Designing a minibinder against a C40 family peptidase

The target is a C40 family peptidase from the Bacillus cereus group, or possibly one domain of it.

Target sequence: FYAYNEPSFSSAKANAGALYSPQNFRIIDGTTNGWLKIKTWEGDKWINLNQTDSGNSGVVDLALKQLGKPYVFGNSGPNSFDCSGFIYYVFKNNGYNIGRTSVAGYWGMVTKISDPQPGDLVFLQNTYKQGPSHLGIYLGNGEYIHAADETTGVIKSKINSSYTQKHFLGYARFSK

The site is mostly loops. One stretch runs from Tyr71 to Asn75 and includes the aromatic Phe73. Another runs from Gly99 to Ser102 and leads into a short helix, Val103 to Met109. Tyr128, Lys129, Pro132, Ser133 and the acidic Glu150 complete the surface. The binder is a helical protein of 67 residues.

Starting binder: QSRREIEEAFMLFLEGPDAEDFSEITPEKFKEAYEEIKKKLPNISKEYLRKQAERIGKNFGFKDVLN

Predicted complex (target, then binder):
């Protein structure tokens, strides 16, 4: 299992990012979101009862390989993307059984979550239209990657940026 | 008529409130968008609008979508 320095999947992993082997530990605190604080020889760390064994490493890896590619409305790779086409390209090529649809289409099919892991989705709203209107892939550490617009193409952005916060809709996850 | 105005109209129609949110964007849905956009942008030349719609359809992977 992984343990974390804070009660969030976006916080730094303890043990230099390595898995903990099965062992006894003392639970000393918790949250309503399934986080438990445990006492370790390296200090207090956090585990989540709902964490999955497999990360979306293939999703994140493929997404990062698209940095700098241009934004073209309608395109879904390999040379250029729009925002939903980028999601289609990355997830389809990682074995997800999804069709090519709109941001609103994907929003209607995903599981909404509050505590994202790398490879989960970030949805924005009220950009060029009212409602779900943009999305990207969460990278961890408060960053996400997306095909942003015709000027910038595929870039990383910060969750805590004023633009992202102004337009923030929520985190979500595809079922594989 | 700008290229951007036509692209924004397609974005709005394909993602509009009356769209089935779970629907794949199909050639049929794209054609419906084109017919509605012709009505909403009557000041854009029919020939230019068709040219741009064919380019955008190709971007979605639809060959000869307006034929």
């Amino acid at each position: 299992f992984y343990a974390y320095n804070e009660p969030s999947f976006s916080s730094a992993k303890a043990n230099a990012g390595a898995l903990y082997s099965p062992q006894n530990f003392r639970i000393i605190d918790g949250t309503t979101n399934g986080w438990l604080k445990i006492k370790t020889w390296e200090g207090d760390k956090w585990i989540n009862l709902n964490q999955t064994d497999s990360g979306n490493s293939g999703v994140v890896d493929l997404a990062l390989k698209q940095l700098g590619k241009p934004y073209v409305f309608g395109n879904s790779g390999p040379n250029s993307f729009d925002c939903s086409g980028f999601i289609y390209y990355v997830f389809k090529n990682n074995g997800y059984n999804i069709g090519r649809t709109s941001v609103a289409g994907y929003w209607g099919m995903v599981t909404k979550i509050s505590d994202p892991q790398p490879g989960d989705l970030v949805f924005l709203q009220n950009t060029y239209k009212q409602g779900p209107s943009h999305l990207g892939i969460y990278l961890g550490n408060g960053e996400y990657i997306h095909a942003a617009d015709e000027t910038t193409g595929v870039i990383k952005s910060k969750i805590n940026s004023s633009y992202t916060q102004k337009h923030f809709l929520g985190y979500a996850r595809f079922s594989k | 008529q700008s290229r951007r105005e036509i692209e924004e109209a397609f974005m709005l129609f394909l993602e509009g409130p009356d769209a089935e949110d779970f629907s794949e964007i199909t050639p049929e849905k794209f054609k419906e968008a084109y017919e509605e956009i012709k009505k909403k942008l009557p000041n854009i030349s029919k020939e230019y609008l068709r040219k741009q719609a064919e380019r955008i359809g190709k971007n979605f992977g639809f060959k000869d979508v307006l034929n």

The binder's first helix lies against the target's Phe73, Tyr128, Lys129 and Glu150 and reaches the start of the short helix. The loop that follows runs along target residues 100 to 109, and the binder's third helix meets Phe73 to Asn75. Below, residues numbered up to 67 are the binder's, and higher numbers are the target's.

All structures and effects on binding here are a prediction model's plausible guesses, and none has been measured. Each design is made from and compared with the reference, the best design so far, which is initially the starting binder.

Design 1. Glu7→Asp shortens an acidic side chain in the first helix, where it packs on the target's Phe73 and sits near the like charge of Glu150. The mutation is predicted to diminish binding. The model cannot place this binder with confidence, so there are no new contacts to read. Aspartate keeps the charge but has less reach and suits a helix less well, which may weaken the packing on Phe73.

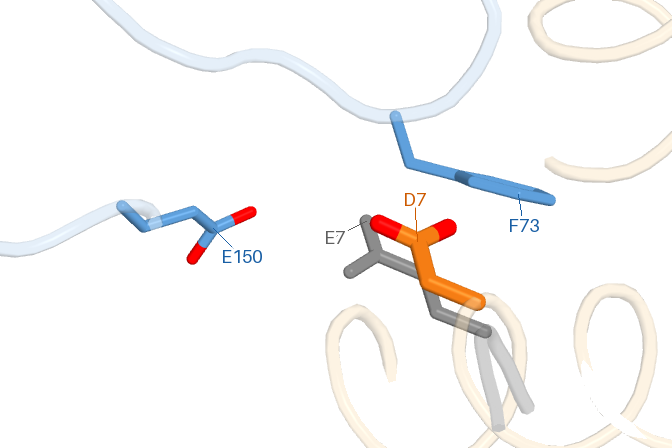
Glu7→Asp near Phe73 and Glu150, with the old side chain in gray, the new one in orange and target residues in blue. In every panel, a dashed line is a polar contact in that particular model; the description keeps to bonds found in a majority of the models.

Design 2. Phe22→Leu/Ser23→Lys changes neighbors in the binder's loop. Phe22 rests on the target's Gly108 and Met109, while Ser23 only grazes Thr101. The pair is predicted to boost binding greatly, and it becomes the reference. Leu22 makes a backbone hydrogen bond to Thr101, and Lys23 just brushes Gly99, Thr101 and Met109. Elsewhere, the backbone of Leu14 gains a hydrogen bond to Ser102, and Glu15 gains one to the backbone of Ala104. The loop and first helix seem to settle into a better fit, though neither mutation can be credited alone.

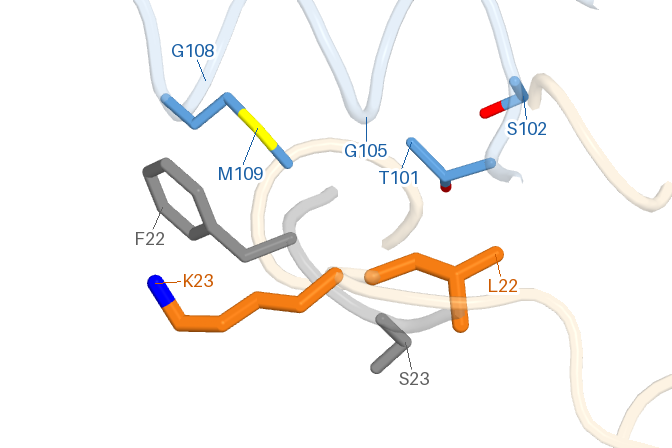
Phe22→Leu/Ser23→Lys with the target's Thr101, Ser102, Gly108 and Met109.

Design 3. Glu15→Ala/Glu20→Asp trims two acidic residues. Glu15, in the first helix, packs on Ser102, Val103 and Lys129 and hydrogen-bonds to the backbone of Val103 and Ala104. Glu20, in the loop, lies against Ala104. By the model, this design is far less likely to bind, and its position on the target is uncertain. The first turn of a helix exposes backbone NH groups that welcome a carboxylate, and alanine has none to offer. That is a plausible cause, although Asp20 may contribute.

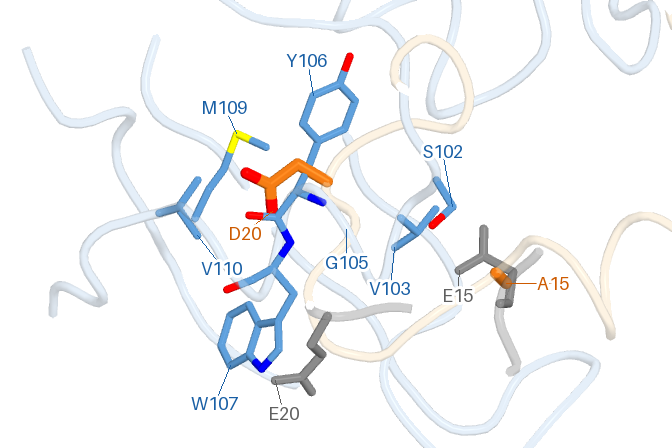
Glu15→Ala/Glu20→Asp laid onto the reference pose, near the target's Ser102, Val103 and Gly105.

Design 4. Glu15→Trp/Glu24→Asp puts a large ring in place of the carboxylate that meets Val103 and Ala104, and shortens a loop residue that packs on Gly99. Affinity is expected to fall sharply, and no reliable complex emerges. Tryptophan cannot accept the same hydrogen bonds and may be too bulky here. The share due to Asp24 is unknown.

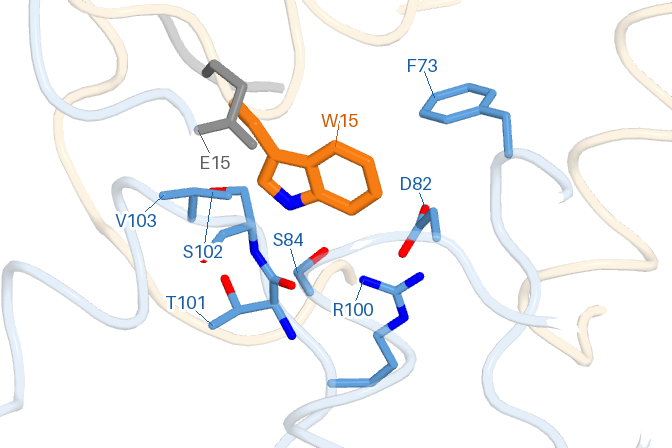
Glu15→Trp laid onto the reference pose, with the target's Phe73 and Arg100 to Val103.

Design 5. Met11→Thr/Asn59→His touches both sides of the contact with Phe73. Met11, in the first helix, packs on Phe73 and Tyr128. Asn59, in the third, hydrogen-bonds to the Phe73 backbone and lies against Gly74 and Asn75. This design underperforms badly in silico and has no well-defined binding mode. Short, branched threonine may fail to span the aromatic rings, or histidine may fit poorly against the target loop.

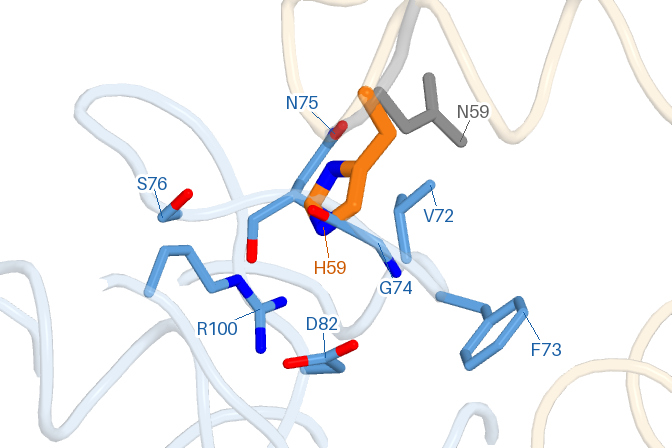
Asn59→His laid onto the reference pose, beside the target's Val72 to Ser76.

Design 6. In Ala19→Trp/Phe60→His, the first residue is a small one in the loop whose backbone hydrogen-bonds to that of Gly105. The second, in the third helix, packs on Phe73, Gly74 and Arg100. The design is predicted to bind much more weakly, and the model finds no convincing placement. Tryptophan could crowd a close backbone approach, while histidine offers a smaller, more polar ring than phenylalanine. Either could be responsible.

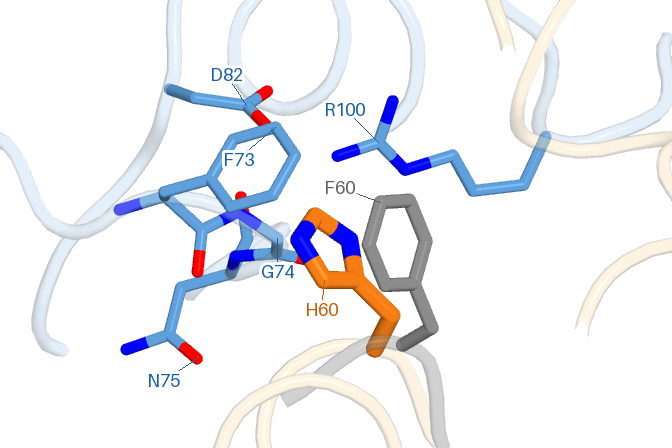
Phe60→His laid onto the reference pose, near the target's Phe73, Gly74 and Arg100.

Design 7. Asn59→Arg replaces the compact amide that meets Phe73, Gly74 and Asn75 with a long, positive side chain. It is expected to reduce affinity substantially. Arg59 keeps the hydrogen bond and the packing, and even reaches Val72, so the local contacts do not explain the result. Farther away, the binder's Arg4 loses a salt bridge with Glu150, which may signal a shift of the whole binder.

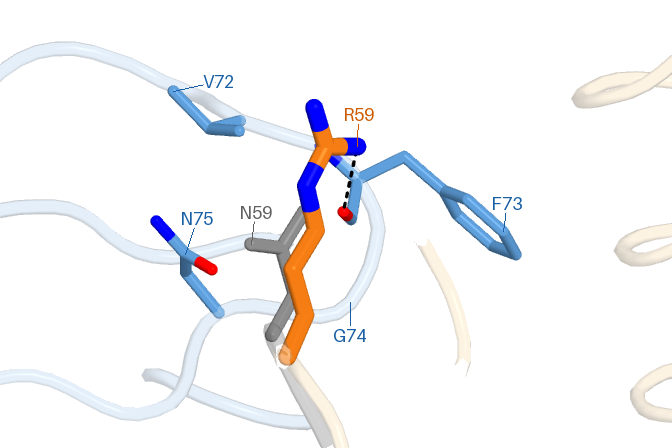
Asn59→Arg against the target's Val72, Phe73, Gly74 and Asn75.

Design 8. Leu12→Ala/Glu15→Tyr alters the first helix, where Leu12 packs on Tyr128 and Lys129 and Glu15 binds the start of the target's short helix. The model rates binding as far less likely and gives no trustworthy pose. Like alanine and tryptophan, tyrosine removes the carboxylate at position 15, which suggests a shared cause. The loss of leucine's hydrophobic surface may add to it.

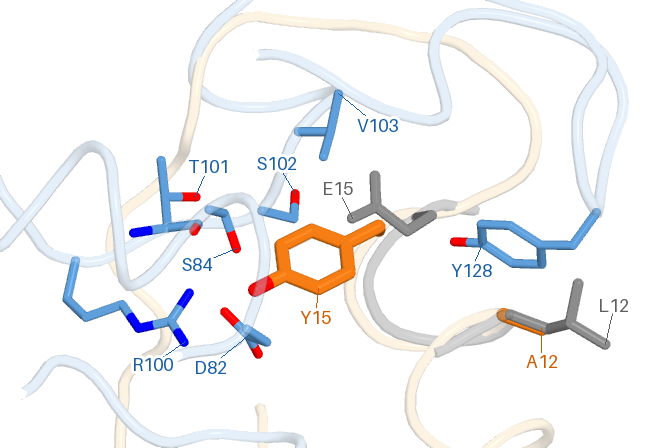
Leu12→Ala/Glu15→Tyr laid onto the reference pose, with the target's Ser102, Val103 and Tyr128.

Design 9. Glu15→Asp shortens the side chain that contacts Ser102, Val103, Ala104 and Lys129 while keeping its charge. The design is predicted to bind more tightly and takes over as the reference. Asp15 retains the packing and the hydrogen bonds to the Val103 and Ala104 backbone. It adds hydrogen bonds to Ser102 and Tyr128, and engages Lys129 through both a salt bridge and a backbone hydrogen bond. The backbone of Met11 now bonds to Tyr128 as well. The shorter arm probably draws the binder closer while still capping the target helix.

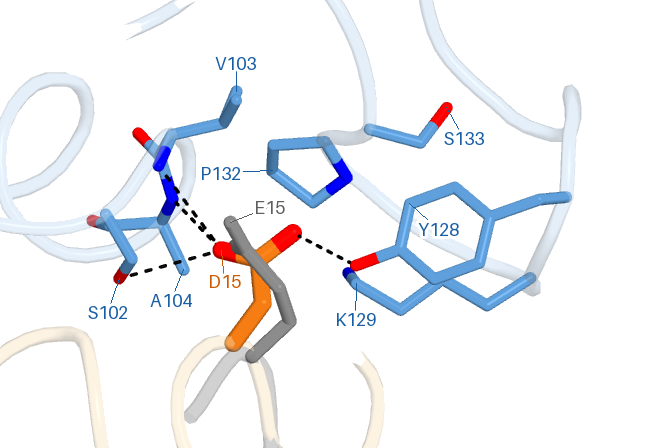
Glu15→Asp among the target's Ser102, Val103, Ala104, Tyr128 and Lys129.

Design 10. Met11→Lys puts a charge on the residue that packs on Phe73 and Tyr128 and bonds to the latter through its backbone. Predicted binding is essentially unchanged, so the reference stays. Lys11 packs on both rings, though the backbone hydrogen bond is absent. Lysine's long, flexible carbon chain can apparently stand in for methionine.

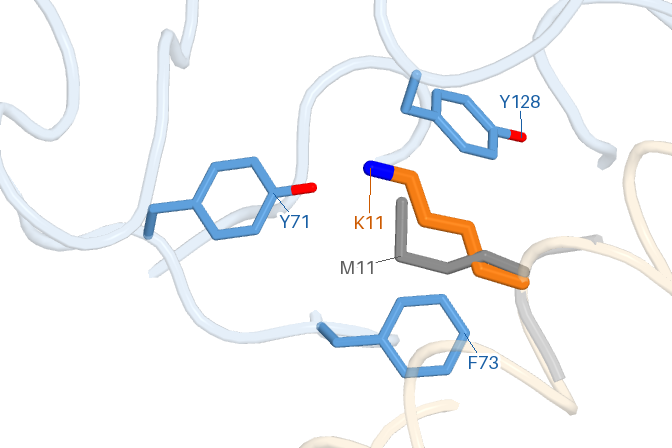
Met11→Lys with the target's Tyr71, Phe73 and Tyr128.

Design 11. Met11→Lys/Phe60→Tyr repeats that mutation and adds a hydroxyl to the ring that packs on Phe73, Gly74 and Arg100. In silico it performs about as well as the reference and is not carried forward. Lys11 keeps all of methionine's contacts this time. Tyr60 stays on Gly74 and Arg100 but leaves Phe73, and Asp15 loses its salt bridge with Lys129. Neither lost contact appears essential in this setting.

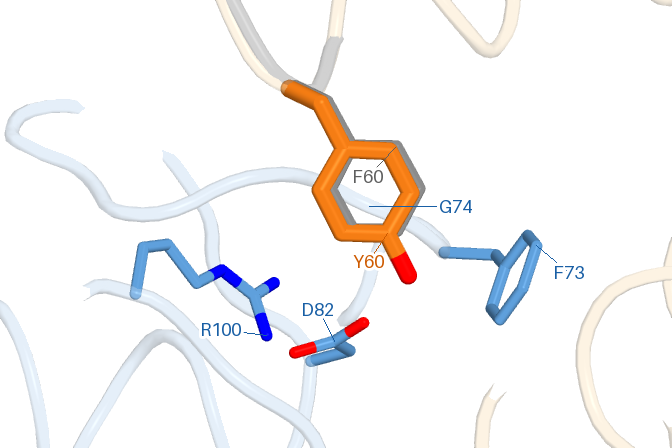
Phe60→Tyr near the target's Phe73, Gly74, Asp82 and Arg100.

Design 12. Ile25→Met swaps a branched hydrophobic residue for an unbranched one in the loop, where Ile25 packs on Thr101 and makes a backbone-to-backbone hydrogen bond with Arg100. The mutation is predicted to diminish binding severely. Met25 keeps the hydrogen bond but loses the packing, and the binder's Arg3 loses its salt bridge with Glu150. Isoleucine's stiffer shape may both fit Thr101 and steady the loop.

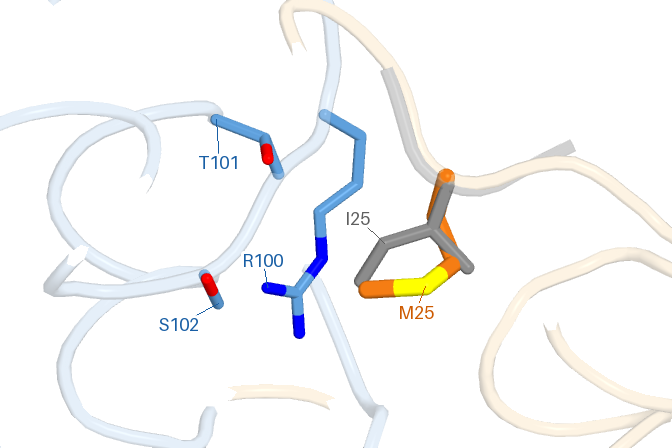
Ile25→Met beside the target's Arg100, Thr101 and Ser102.

Design 13. Met11→Phe/Leu14→Asp changes two first-helix residues. Met11 lies on Phe73 and Tyr128, and Leu14 hydrogen-bonds to Ser102 through its backbone. Much weaker binding is predicted, with no dependable structure for the complex. A rigid ring may not fit where flexible methionine and lysine do. Alternatively, aspartate next to Asp15 may destabilize the helix.

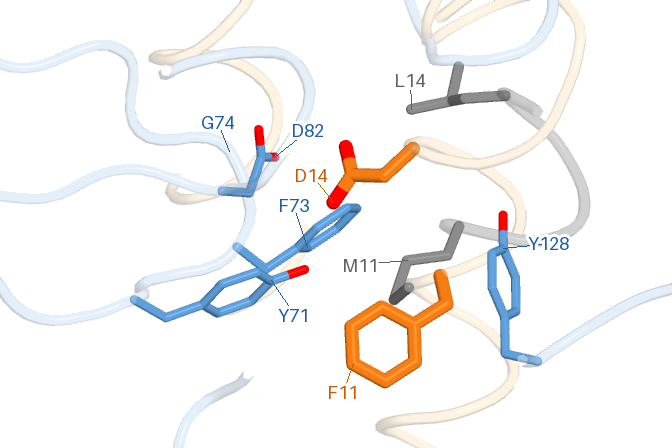
Met11→Phe/Leu14→Asp laid onto the reference pose, near the target's Tyr71, Phe73 and Tyr128.

Design 14. Glu7→Tyr removes the negative charge near Glu150 and puts a ring where glutamate packs on Phe73. The design underperforms by a wide margin in silico. Tyr7 makes only glancing contact with either residue, and the Arg3 salt bridge with Glu150 disappears. Taken with Glu7→Asp, this suggests that glutamate's fit matters more than the nearby like charge.

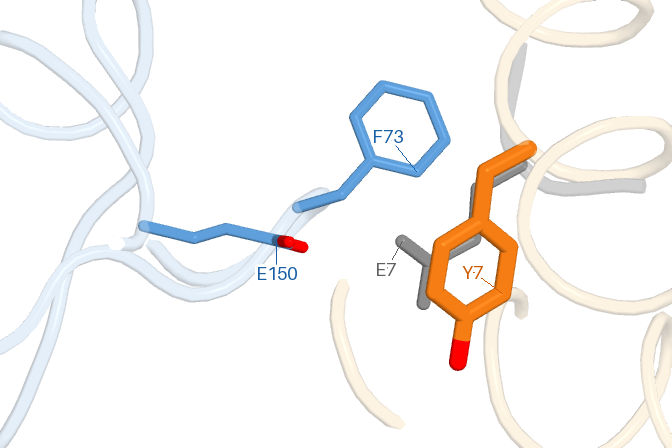
Glu7→Tyr with the target's Phe73 and Glu150.

Design 15. Arg4→Lys/Glu20→Tyr changes two residues that have little contact in the current reference. Arg4, in the first helix, skims Glu150, and Glu20, in the loop, skims Ala104, Gly105 and Gly108. The pair is expected to enhance affinity and is kept. Lys4 forms a salt bridge with Glu150, while Tyr20 packs on Ala104, Trp107 and Pro132, a nonpolar patch suited to an aromatic ring. Both contacts could help, but their effects are not separated.

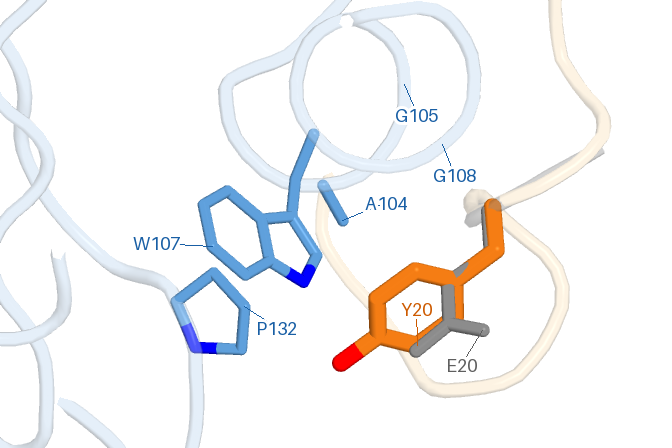
Glu20→Tyr with the target's Ala104, Trp107 and Pro132.

Design 15 is the best overall, carrying Arg4→Lys/Glu15→Asp/Glu20→Tyr/Phe22→Leu/Ser23→Lys. It is predicted to bind far more tightly than the starting binder, and the model is confident of its interface.

Final binder: QSRKEIEEAFMLFLDGPDAYDLKEITPEKFKEAYEEIKKKLPNISKEYLRKQAERIGKNFGFKDVLN

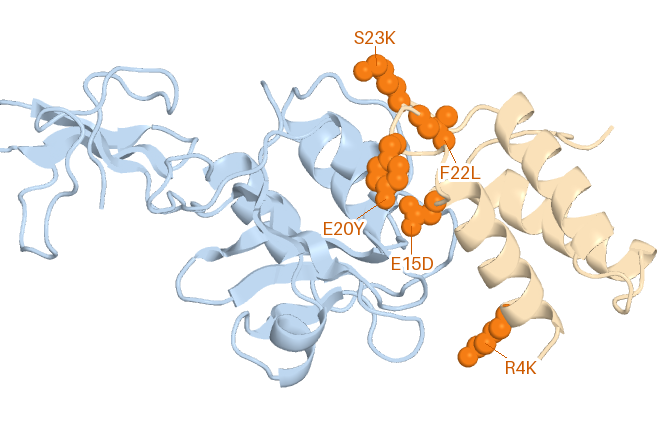
The whole final complex, with the target in pale blue, the binder in pale orange and the side chains that differ from the start as orange spheres.

The predictions favor a carboxylate at binder position 15, preferably aspartate, facing the start of the target's Val103 helix. Every design without one is predicted to bind far more weakly, though each also carries a second mutation.

Around the target's Phe73 and Tyr128, the favored binder has glutamate at 7, a long, flexible side chain at 11, asparagine at 59 and phenylalanine or tyrosine at 60. Phe10, Leu12 and Ile56 also pack here but are not tested alone. In the loop, the predictions favor isoleucine at 25 against Thr101, the Leu22 and Lys23 pair, and tyrosine at 20 against Trp107 and Pro132. That tyrosine comes together with Lys4, which joins Arg3 in offering positive charge to Glu150.

The clearest things to avoid are aspartate or tyrosine at 7, methionine at 25 and arginine at 59. Threonine or phenylalanine at 11, aspartate at 14, tryptophan at 19 and histidine at 59 or 60 are also suspect, although they are seen only in combination.